Reshaping a minibinder against an acyl-CoA thioesterase

The target is an acyl-CoA thioesterase from Bacillales, possibly one domain of the full protein. The site is mostly β-sheet, with an edge strand and neighboring loops.

Target sequence: MYITNIQPRLSETNGTGHISNTVVPVWLEAGITEINTLFIPDVDFAKWNLILAHSSIDYVGQLYYGKPAEVQTTIQKIGNSSFTIYQEIYQDHQLCVKAITVYVHFNYETQKPEAIPDSIRSELEKHKDE

Starting binder, 79 residues: GSEVEEILRLMPRFEELVREANERGDGGSRPMSFTFTLENDDGSISELEITVSVERVSDELLALRDELRDLIEEWYDSR

Predicted complex (target, then binder):
Amino acid sequence: MYITNIQPRLSETNGTGHISNTVVPVWLEAGITEINTLFIPDVDFAKWNLILAHSSIDYVGQLYYGKPAEVQTTIQKIGNSSFTIYQEIYQDHQLCVKAITVYVHFNYETQKPEAIPDSIRSELEKHKDE
Amino acid sequence: GSEVEEILRLMPRFEELVREANERGDGGSRPMSFTFTLENDDGSISELEITVSVERVSDELLALRDELRDLIEEWYDSR
Repeated sequence: MYITNIQPRLSETNGTGHISNTVVPVWLEAGITEINTLFIPDVDFAKWNLILAHSSIDYVGQLYYGKPAEVQTTIQKIGNSSFTIYQEIYQDHQLCVKAITVYVHFNYETQKPEAIPDSIRSELEKHKDE
Repeated sequence: GSEVEEILRLMPRFEELVREANERGDGGSRPMSFTFTLENDDGSISELEITVSVERVSDELLALRDELRDLIEEWYDSR
């Protein structure tokens, strides 16, 4: 499981101290930083090789400014070219967001999916959901 | 292949269920958000993004979402 700490920003509020729901995808993306590094170690955007094929986000509780949030990321499923992650966001040990996201290893030059390399597959396997 | 044909068959029913959920107009629920992205043969991207109220979301809508997700995974994995 990957754990990512977020410090909410005042600009992310909707004026009532609540974090806007439109910010949640950005926090979920922060939760995959280690995974992005596996696919693109030097963050070379000319070699970007992931697409988001599906996202399902369930906003089950309110997120607030003034306290940290924790994004928990686990690997739910690993296919030939695709992998599926499960993420939760907590504040004060309260579940606020549940999300399932499908990413695809993708070659933008050929415009086709590519198999997940064995070394990356092995790293993803270490973080599968229990 | 057959995954794309099945996605095209199921997507209209999924969209109908989303529309029905939104038309009921109940604002007292938690939202859900879904995206589906297909890469076309010419390299273009087709994307659908939908937000719905969870209190109005039927079991059929959630089952179709899960089926569509599985079909998209299979389609990309077979390419």

The binder's first strand pairs with target residues Ala53 to Tyr59, and its second helix lies across the adjoining sheet. Every structure and outcome here is a model's prediction, with nothing measured in an assay. Each mutant is built on the current lead, the best design so far, and compared with it. Changed residues are the binder's, and the partners they contact are the target's.

1. Ser33 and Thr37 pair through their backbones with Ile57 and Ala53, and Thr37 also hydrogen-bonds to the Leu52 backbone. What happens to binding with Ser33→Arg/Thr37→Glu? Predicted binding is roughly unchanged, so the lead stays. Arg33 adds packing on Ile57, and Glu37 trades the Leu52 bond for packing. Both backbone pairings survive, which may explain the tolerance.

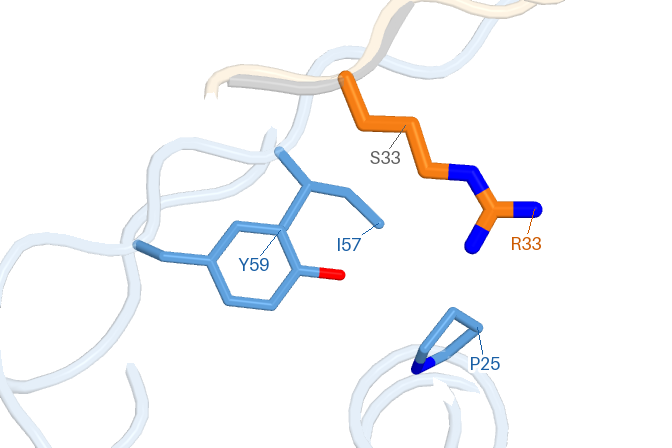
Ser33→Arg near target Pro25, Ile57 and Tyr59, with the old side chain gray, the new one orange and target residues blue. Each close-up shows one of several predicted models, with close polar atoms joined by dashes; the text follows the consensus of the predictions, so the two can differ.

2. Ile72 grazes Ala53, while Asp77 hydrogen-bonds to the backbone of Asn80, Ser81 and Ser82 and to the Ser82 side chain. Where does Ile72→Leu/Asp77→Leu stand against the current lead? Far behind in the prediction, with no reliable pose. Leucine cannot accept the bonds that the carboxylate did, a likely cause.

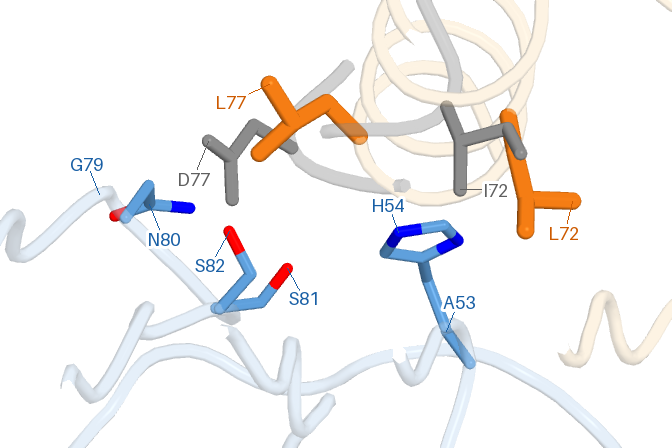
Ile72→Leu/Asp77→Leu with target Ala53, His54 and Gly79 to Ser82.

3. Ser33 pairs with Ile57, and helix residue Glu73 forms a salt bridge with Lys77 and a hydrogen bond with Thr84. Would Ser33→Val/Glu73→Gln be a step backward? In the model it is more like standing still, and the lead stays. Val33 keeps the pairing. Gln73 loses the bridge but bonds to Ser82 as well as Thr84, perhaps compensating.

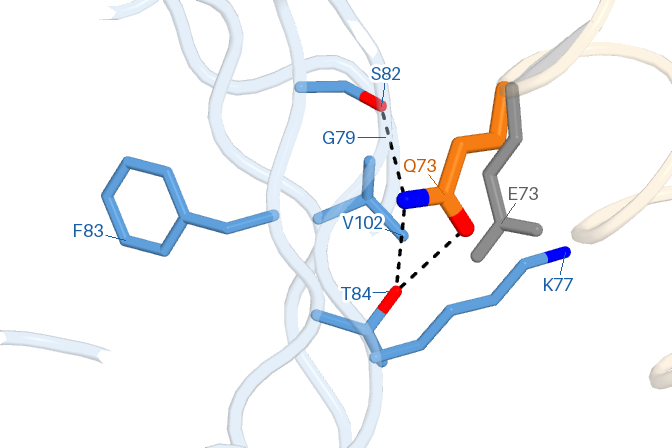
Glu73→Gln with target Lys77, Ser82, Thr84 and Val102.

4. Thr37 lies against Ala53, Tyr76 rests on Ile51, Ala53, Val104 and Pro113, and Asp77 holds the Asn80 loop. How does binding respond to Thr37→Tyr/Tyr76→Val/Asp77→Gln? It is predicted to weaken greatly, and no dependable pose emerges. Added strand bulk, a lost ring and a lost charge could each contribute.

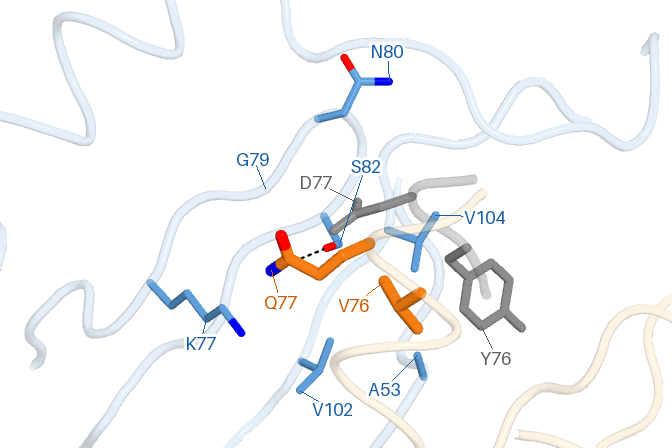
Tyr76→Val and Asp77→Gln near target Ala53, Asn80, Ser82 and Val104.

5. Glu39, on the strand, leans on Phe106, and Arg65, on the helix, packs on His54 and bonds to Ser56. Where does Glu39→Phe/Arg65→Gln place? Ahead in predicted binding, so it becomes the lead. Phe39 contacts both Ile51 and Phe106, while Gln65 bonds to His54. A ring plausibly suits that hydrophobic patch better than a carboxylate, though the changes are not tested apart.

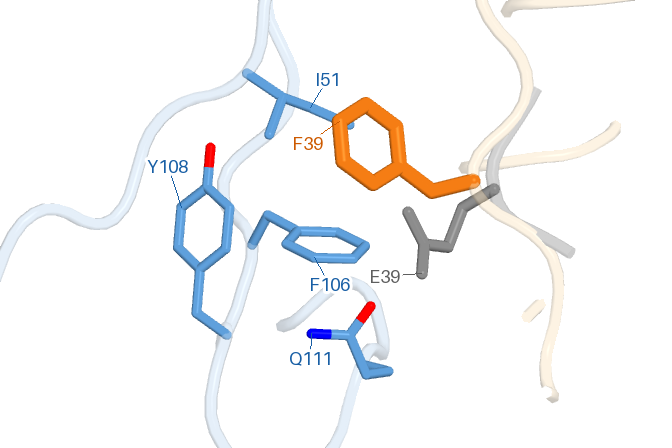
Glu39→Phe with target Ile51, Phe106, Tyr108 and Gln111.

6. Pro31 pairs with and packs on Tyr59, while Ser53, on the second strand, has no lasting target contact. Is Pro31→Val/Ser53→Pro a setback? No, the model calls it a step forward, and both changes are kept. Val31 retains the Tyr59 contacts and Pro53 stays off the interface. Binder Arg30 and Thr35 gain hydrogen bonds to Tyr59 and Ser55, so the strand may sit better without its proline.

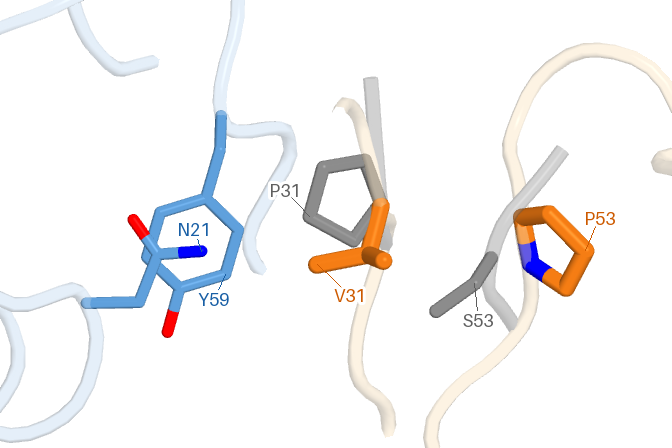
Pro31→Val/Ser53→Pro, with target Asn21 and Tyr59 drawn.

7. Phe36 packs on His54, and Asp77 bonds to the Asn80 loop. What follows from Phe36→Gly/Asp77→Glu? Predicted binding falls sharply. Glu77 preserves the loop bonds, but Gly36 hardly reaches His54, and binder Thr35 loses bonds to His54 and Ser55. This points toward glycine loosening the strand.

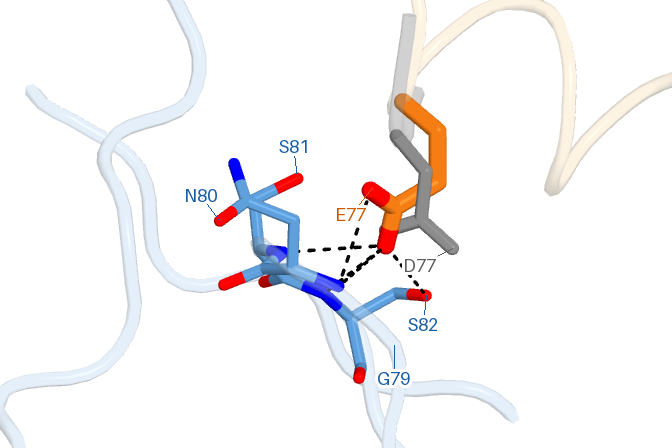
Asp77→Glu with target Gly79, Asn80, Ser81 and Ser82.

8. Thr37 pairs with and packs on Ala53, and Arg69 stretches from the helix over His54, Ile100 and Val102. How does Thr37→Phe/Arg69→Thr compare with the lead? It trails far behind in the model. Phe37 keeps only the pairing, and Thr69 reaches only His54. Binder Thr35 also loses bonds to Ser55. Lost reach, awkward strand bulk or both may be responsible.

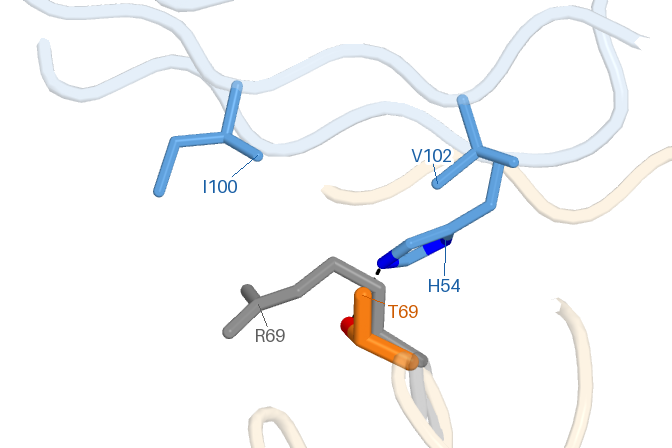
Arg69→Thr with target His54, Ile100 and Val102.

9. Ile72 brushes Ala53, and Glu73 engages Lys77, Thr84 and Val102. Would Ile72→Lys/Glu73→Asn lose ground? Yes, a great deal by prediction, leaving no trustworthy pose. Since glutamine was tolerated at 73, lost charge alone is an unlikely explanation. Asparagine may be too short, or lysine may disturb the helix's packing.

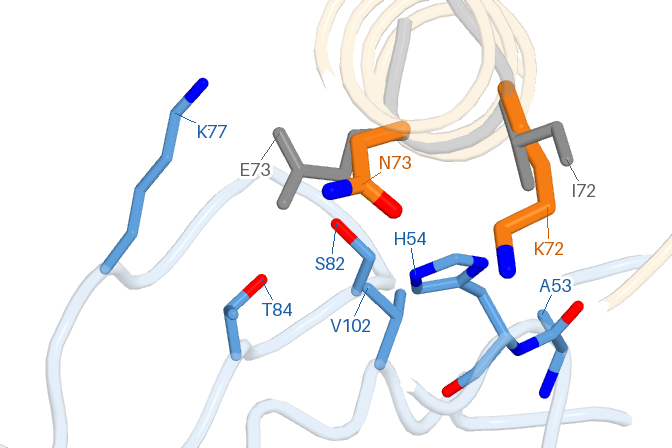
Ile72→Lys/Glu73→Asn, overlaid on the lead's pose, near target Ala53, Lys77, Thr84 and Val102.

10. Glu3, on the first helix, makes no steady target contact, Met32 packs on Asp58, and Phe39 now touches Ile51, Phe106 and Tyr108. What does Glu3→Leu/Met32→Lys/Phe39→His do to binding? The model expects it to weaken. Lys32 bonds to Ser56 and bridges to Asp58, but binder Arg30 loses its own Asp58 bridge, suggesting a mere exchange. The more polar His39 loses Tyr108, and Leu3 stays clear of the target.

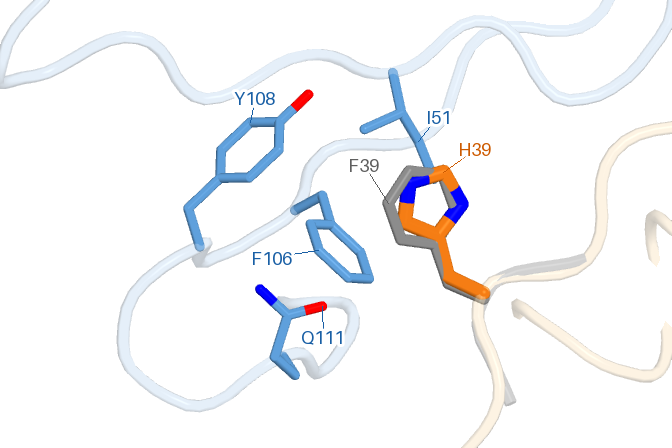
Phe39→His with target Ile51, Phe106, Tyr108 and Gln111.

11. Phe36 and Arg69 both pack on His54, and the arginine extends to Ile100 and Val102. Where does Phe36→Gly/Arg69→Asn land? Far behind in predicted binding, without a convincing pose. Shrinking both side chains probably strips away much of the packing around His54.

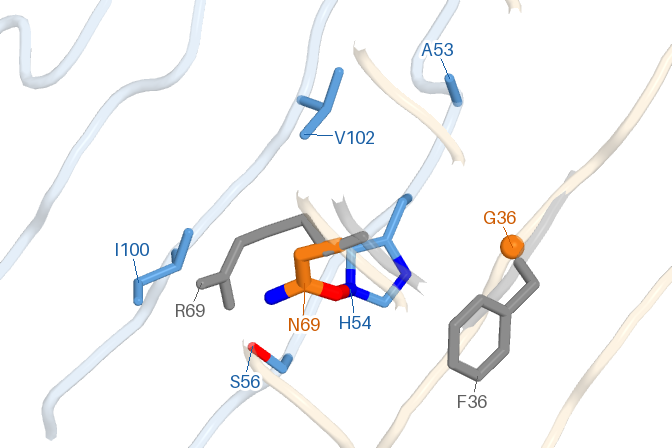
Phe36→Gly/Arg69→Asn near target His54, Ile100 and Val102.

12. Arg30, in a loop, bridges to Asp58 and bonds to the Tyr59 backbone, while Tyr76 covers Ile51, Ala53, Val104 and Pro113. Is Arg30→Met/Tyr76→Ala a step backward? Yes, predicted binding worsens. Met30 merely packs on Val60 and Gly61. Ala76 keeps only Val104 from its patch, and a new backbone bond to Ser81 and binder Trp75's contact with Pro113 apparently fail to compensate.

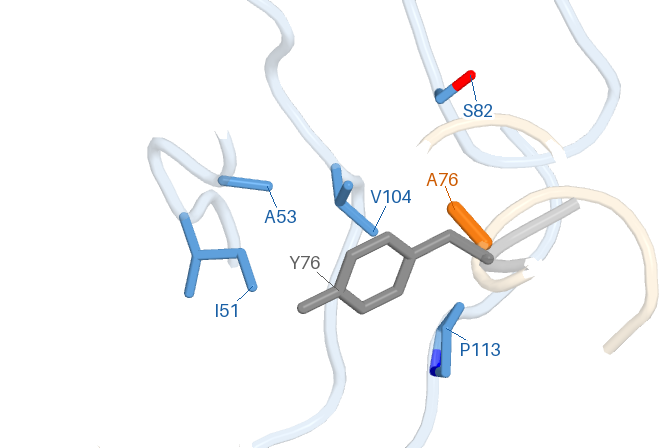
Tyr76→Ala with target Ile51, Ala53, Val104 and Pro113.

13. Glu3 sits away from the interface, and Ser33 pairs with Ile57. What happens if we take Glu3→Leu/Ser33→Val? Binding is computed to get weaker. Val33 keeps the pairing and adds packing on Tyr59, while Leu3 gains no partner. The contacts do not explain the loss.

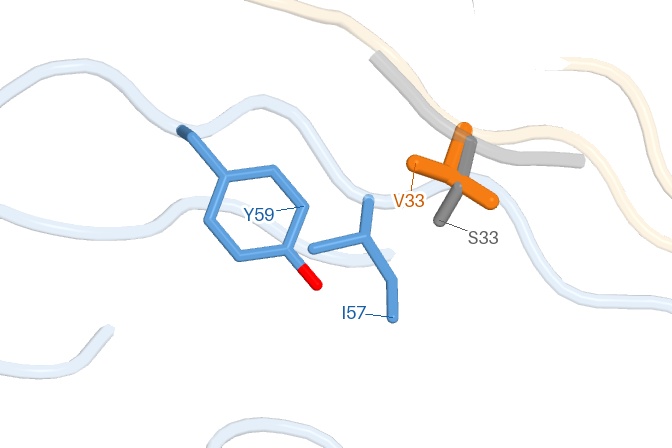
Ser33→Val with target Ile57 and Tyr59.

14. Phe36 and Gln65 both pack on His54, and the glutamine also bonds to it. Where does Phe36→His/Gln65→Lys stand? Far behind the lead, the model says. Both new residues only skim His54, and binder Thr35 loses bonds to His54 and Ser55. As with Gly36, weaker packing here seems to unsettle the neighboring strand.

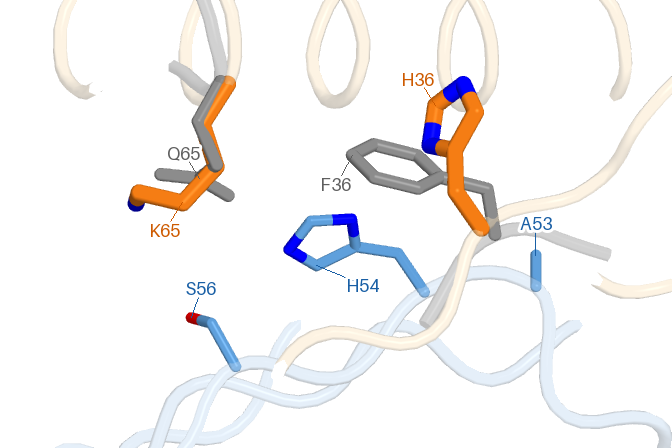
Phe36→His/Gln65→Lys with target Ala53, His54 and Ser56.

15. Val31 pairs with Tyr59, and Phe39 lies on Ile51, Phe106 and Tyr108. Would Val31→Phe/Phe39→Asp set the binder back? Yes, predicted binding is much worse. Phe31 packs on Asn21 and Tyr59 but loses the backbone bond, Asp39 retains only Phe106, and binder Thr35 loses backbone bonds. Disturbing both ends probably loosens the whole strand.

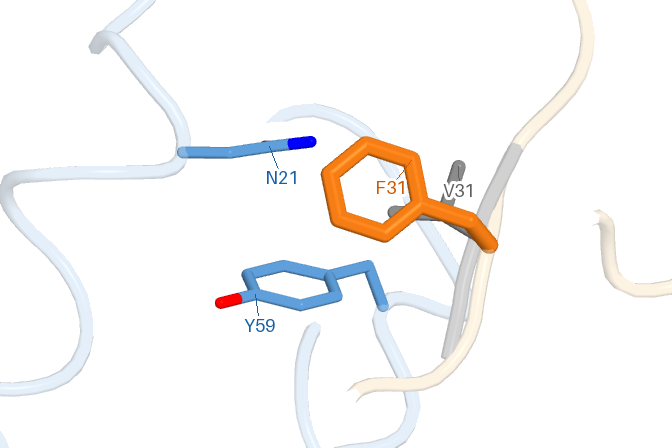
Val31→Phe with target Asn21 and Tyr59.

16. Arg69 spans His54, Ile100 and Val102, and Tyr76 covers the patch around Val104. What comes of Arg69→Leu/Tyr76→Arg? Expected binding drops steeply, and the model cannot settle on a pose. Leucine may lack the reach, while arginine brings charge to a nonpolar surface.

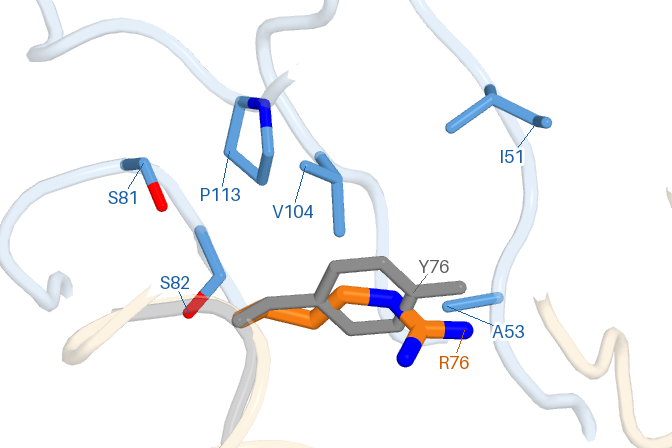
Tyr76→Arg with target Ile51, Ala53, Val104 and Pro113.

17. Arg30 bridges to Asp58, while Tyr76 and the terminal Arg79 both pack on Pro113. How does Arg30→Glu/Tyr76→Arg/Arg79→Ile rank against the lead? Far behind by prediction, with its pose uncertain. Glu30 would face a like charge in Asp58, and the ring at 76 is gone again. The part played by Ile79 cannot be separated.

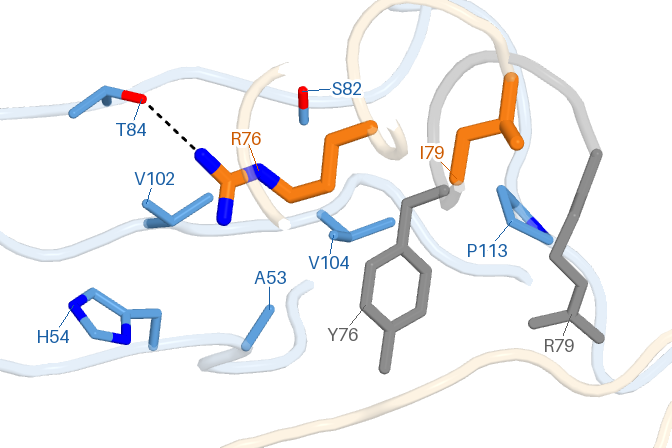
Tyr76→Arg and Arg79→Ile near target Ala53, Val104 and Pro113.

18. Thr37 pairs with and packs on Ala53, and Gln65 bonds to His54. Is Thr37→Val/Gln65→Arg a backward move? No, it is a predicted advance and becomes the lead. Val37, threonine's nonpolar counterpart in shape, keeps the pairing and also packs on Leu52. The restored Arg65 packs on His54 and regains Ser56. Either may outweigh binder Thr35's lost bonds to Ser55.

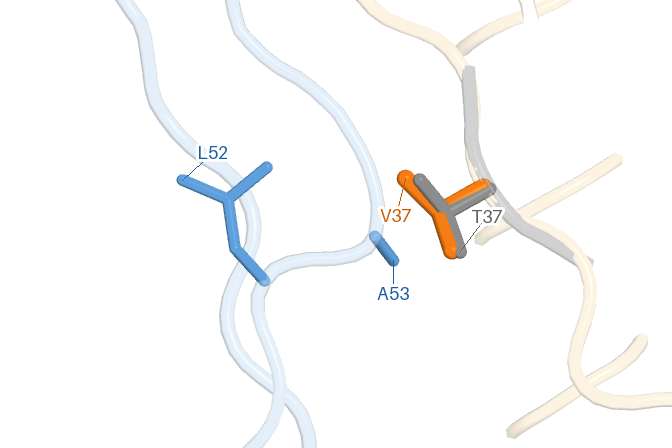
Thr37→Val with target Leu52 and Ala53.

19. Val31 pairs with and packs on Tyr59, while Glu49 and Ile50, on the second strand, have no steady target contact. What happens with Val31→Lys/Glu49→His/Ile50→Ala? Predicted binding improves, and all three are kept. Lys31 retains only the pairing, and His49 and Ala50 stay off the interface. Binder Thr35 gains packing on Ser55 while binder Phe39 loses Tyr108, so the contacts offer no clear explanation.

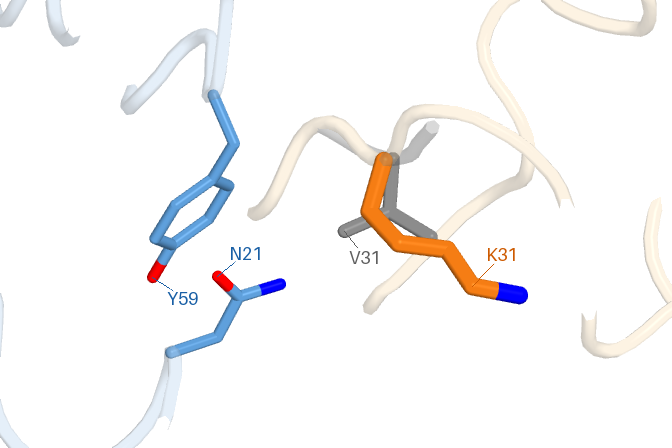
Val31→Lys with target Asn21 and Tyr59.

The best design is this last mutant, Pro31→Lys/Thr37→Val/Glu39→Phe/Glu49→His/Ile50→Ala/Ser53→Pro relative to the start. It is predicted to bind far better than the starting binder, with a confidently modelled interface.

Final binder: GSEVEEILRLMPRFEELVREANERGDGGSRKMSFTFVLFNDDGSISELHATVPVERVSDELLALRDELRDLIEEWYDSR

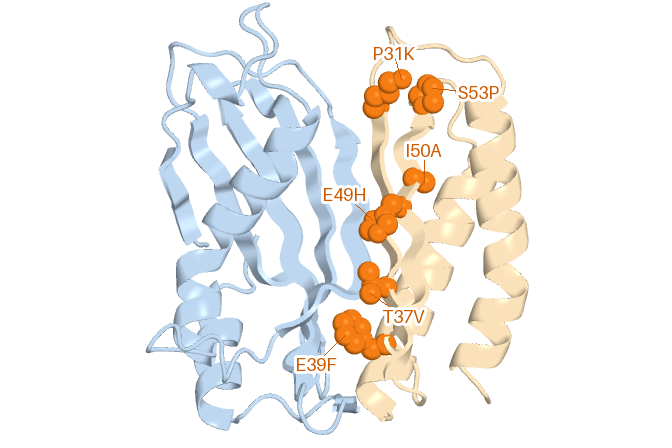
The whole final complex, with the target pale blue, the binder pale orange and side chains that differ from the start as orange spheres.

Because changes always came in groups, preferences at single positions are inferences. The predictions favor unbroken backbone pairing of binder positions 31, 33, 35 and 37 with target Tyr59, Ile57, Ser55 and Ala53. Along that strand they favor valine or lysine at 31, compact valine at 37, and phenylalanine at both 36, against target His54, and 39, against target Ile51 and Phe106. Arginine at 30 complements target Asp58.

On the binder's helix, they favor long arginine at 69 across target His54, Ile100 and Val102, arginine or glutamine at 65, and glutamate or glutamine at 73 near target Thr84. Tyrosine at 76 suits the target's nonpolar patch around Val104, and aspartate at 77 suits the backbone of its Asn80 loop.

The predictions argue against rings at binder positions 31 and 37, glycine or histidine at 36, polar replacements for Phe39, shorter residues at 69, and giving up the ring at 76 or the charges at 30 and 77.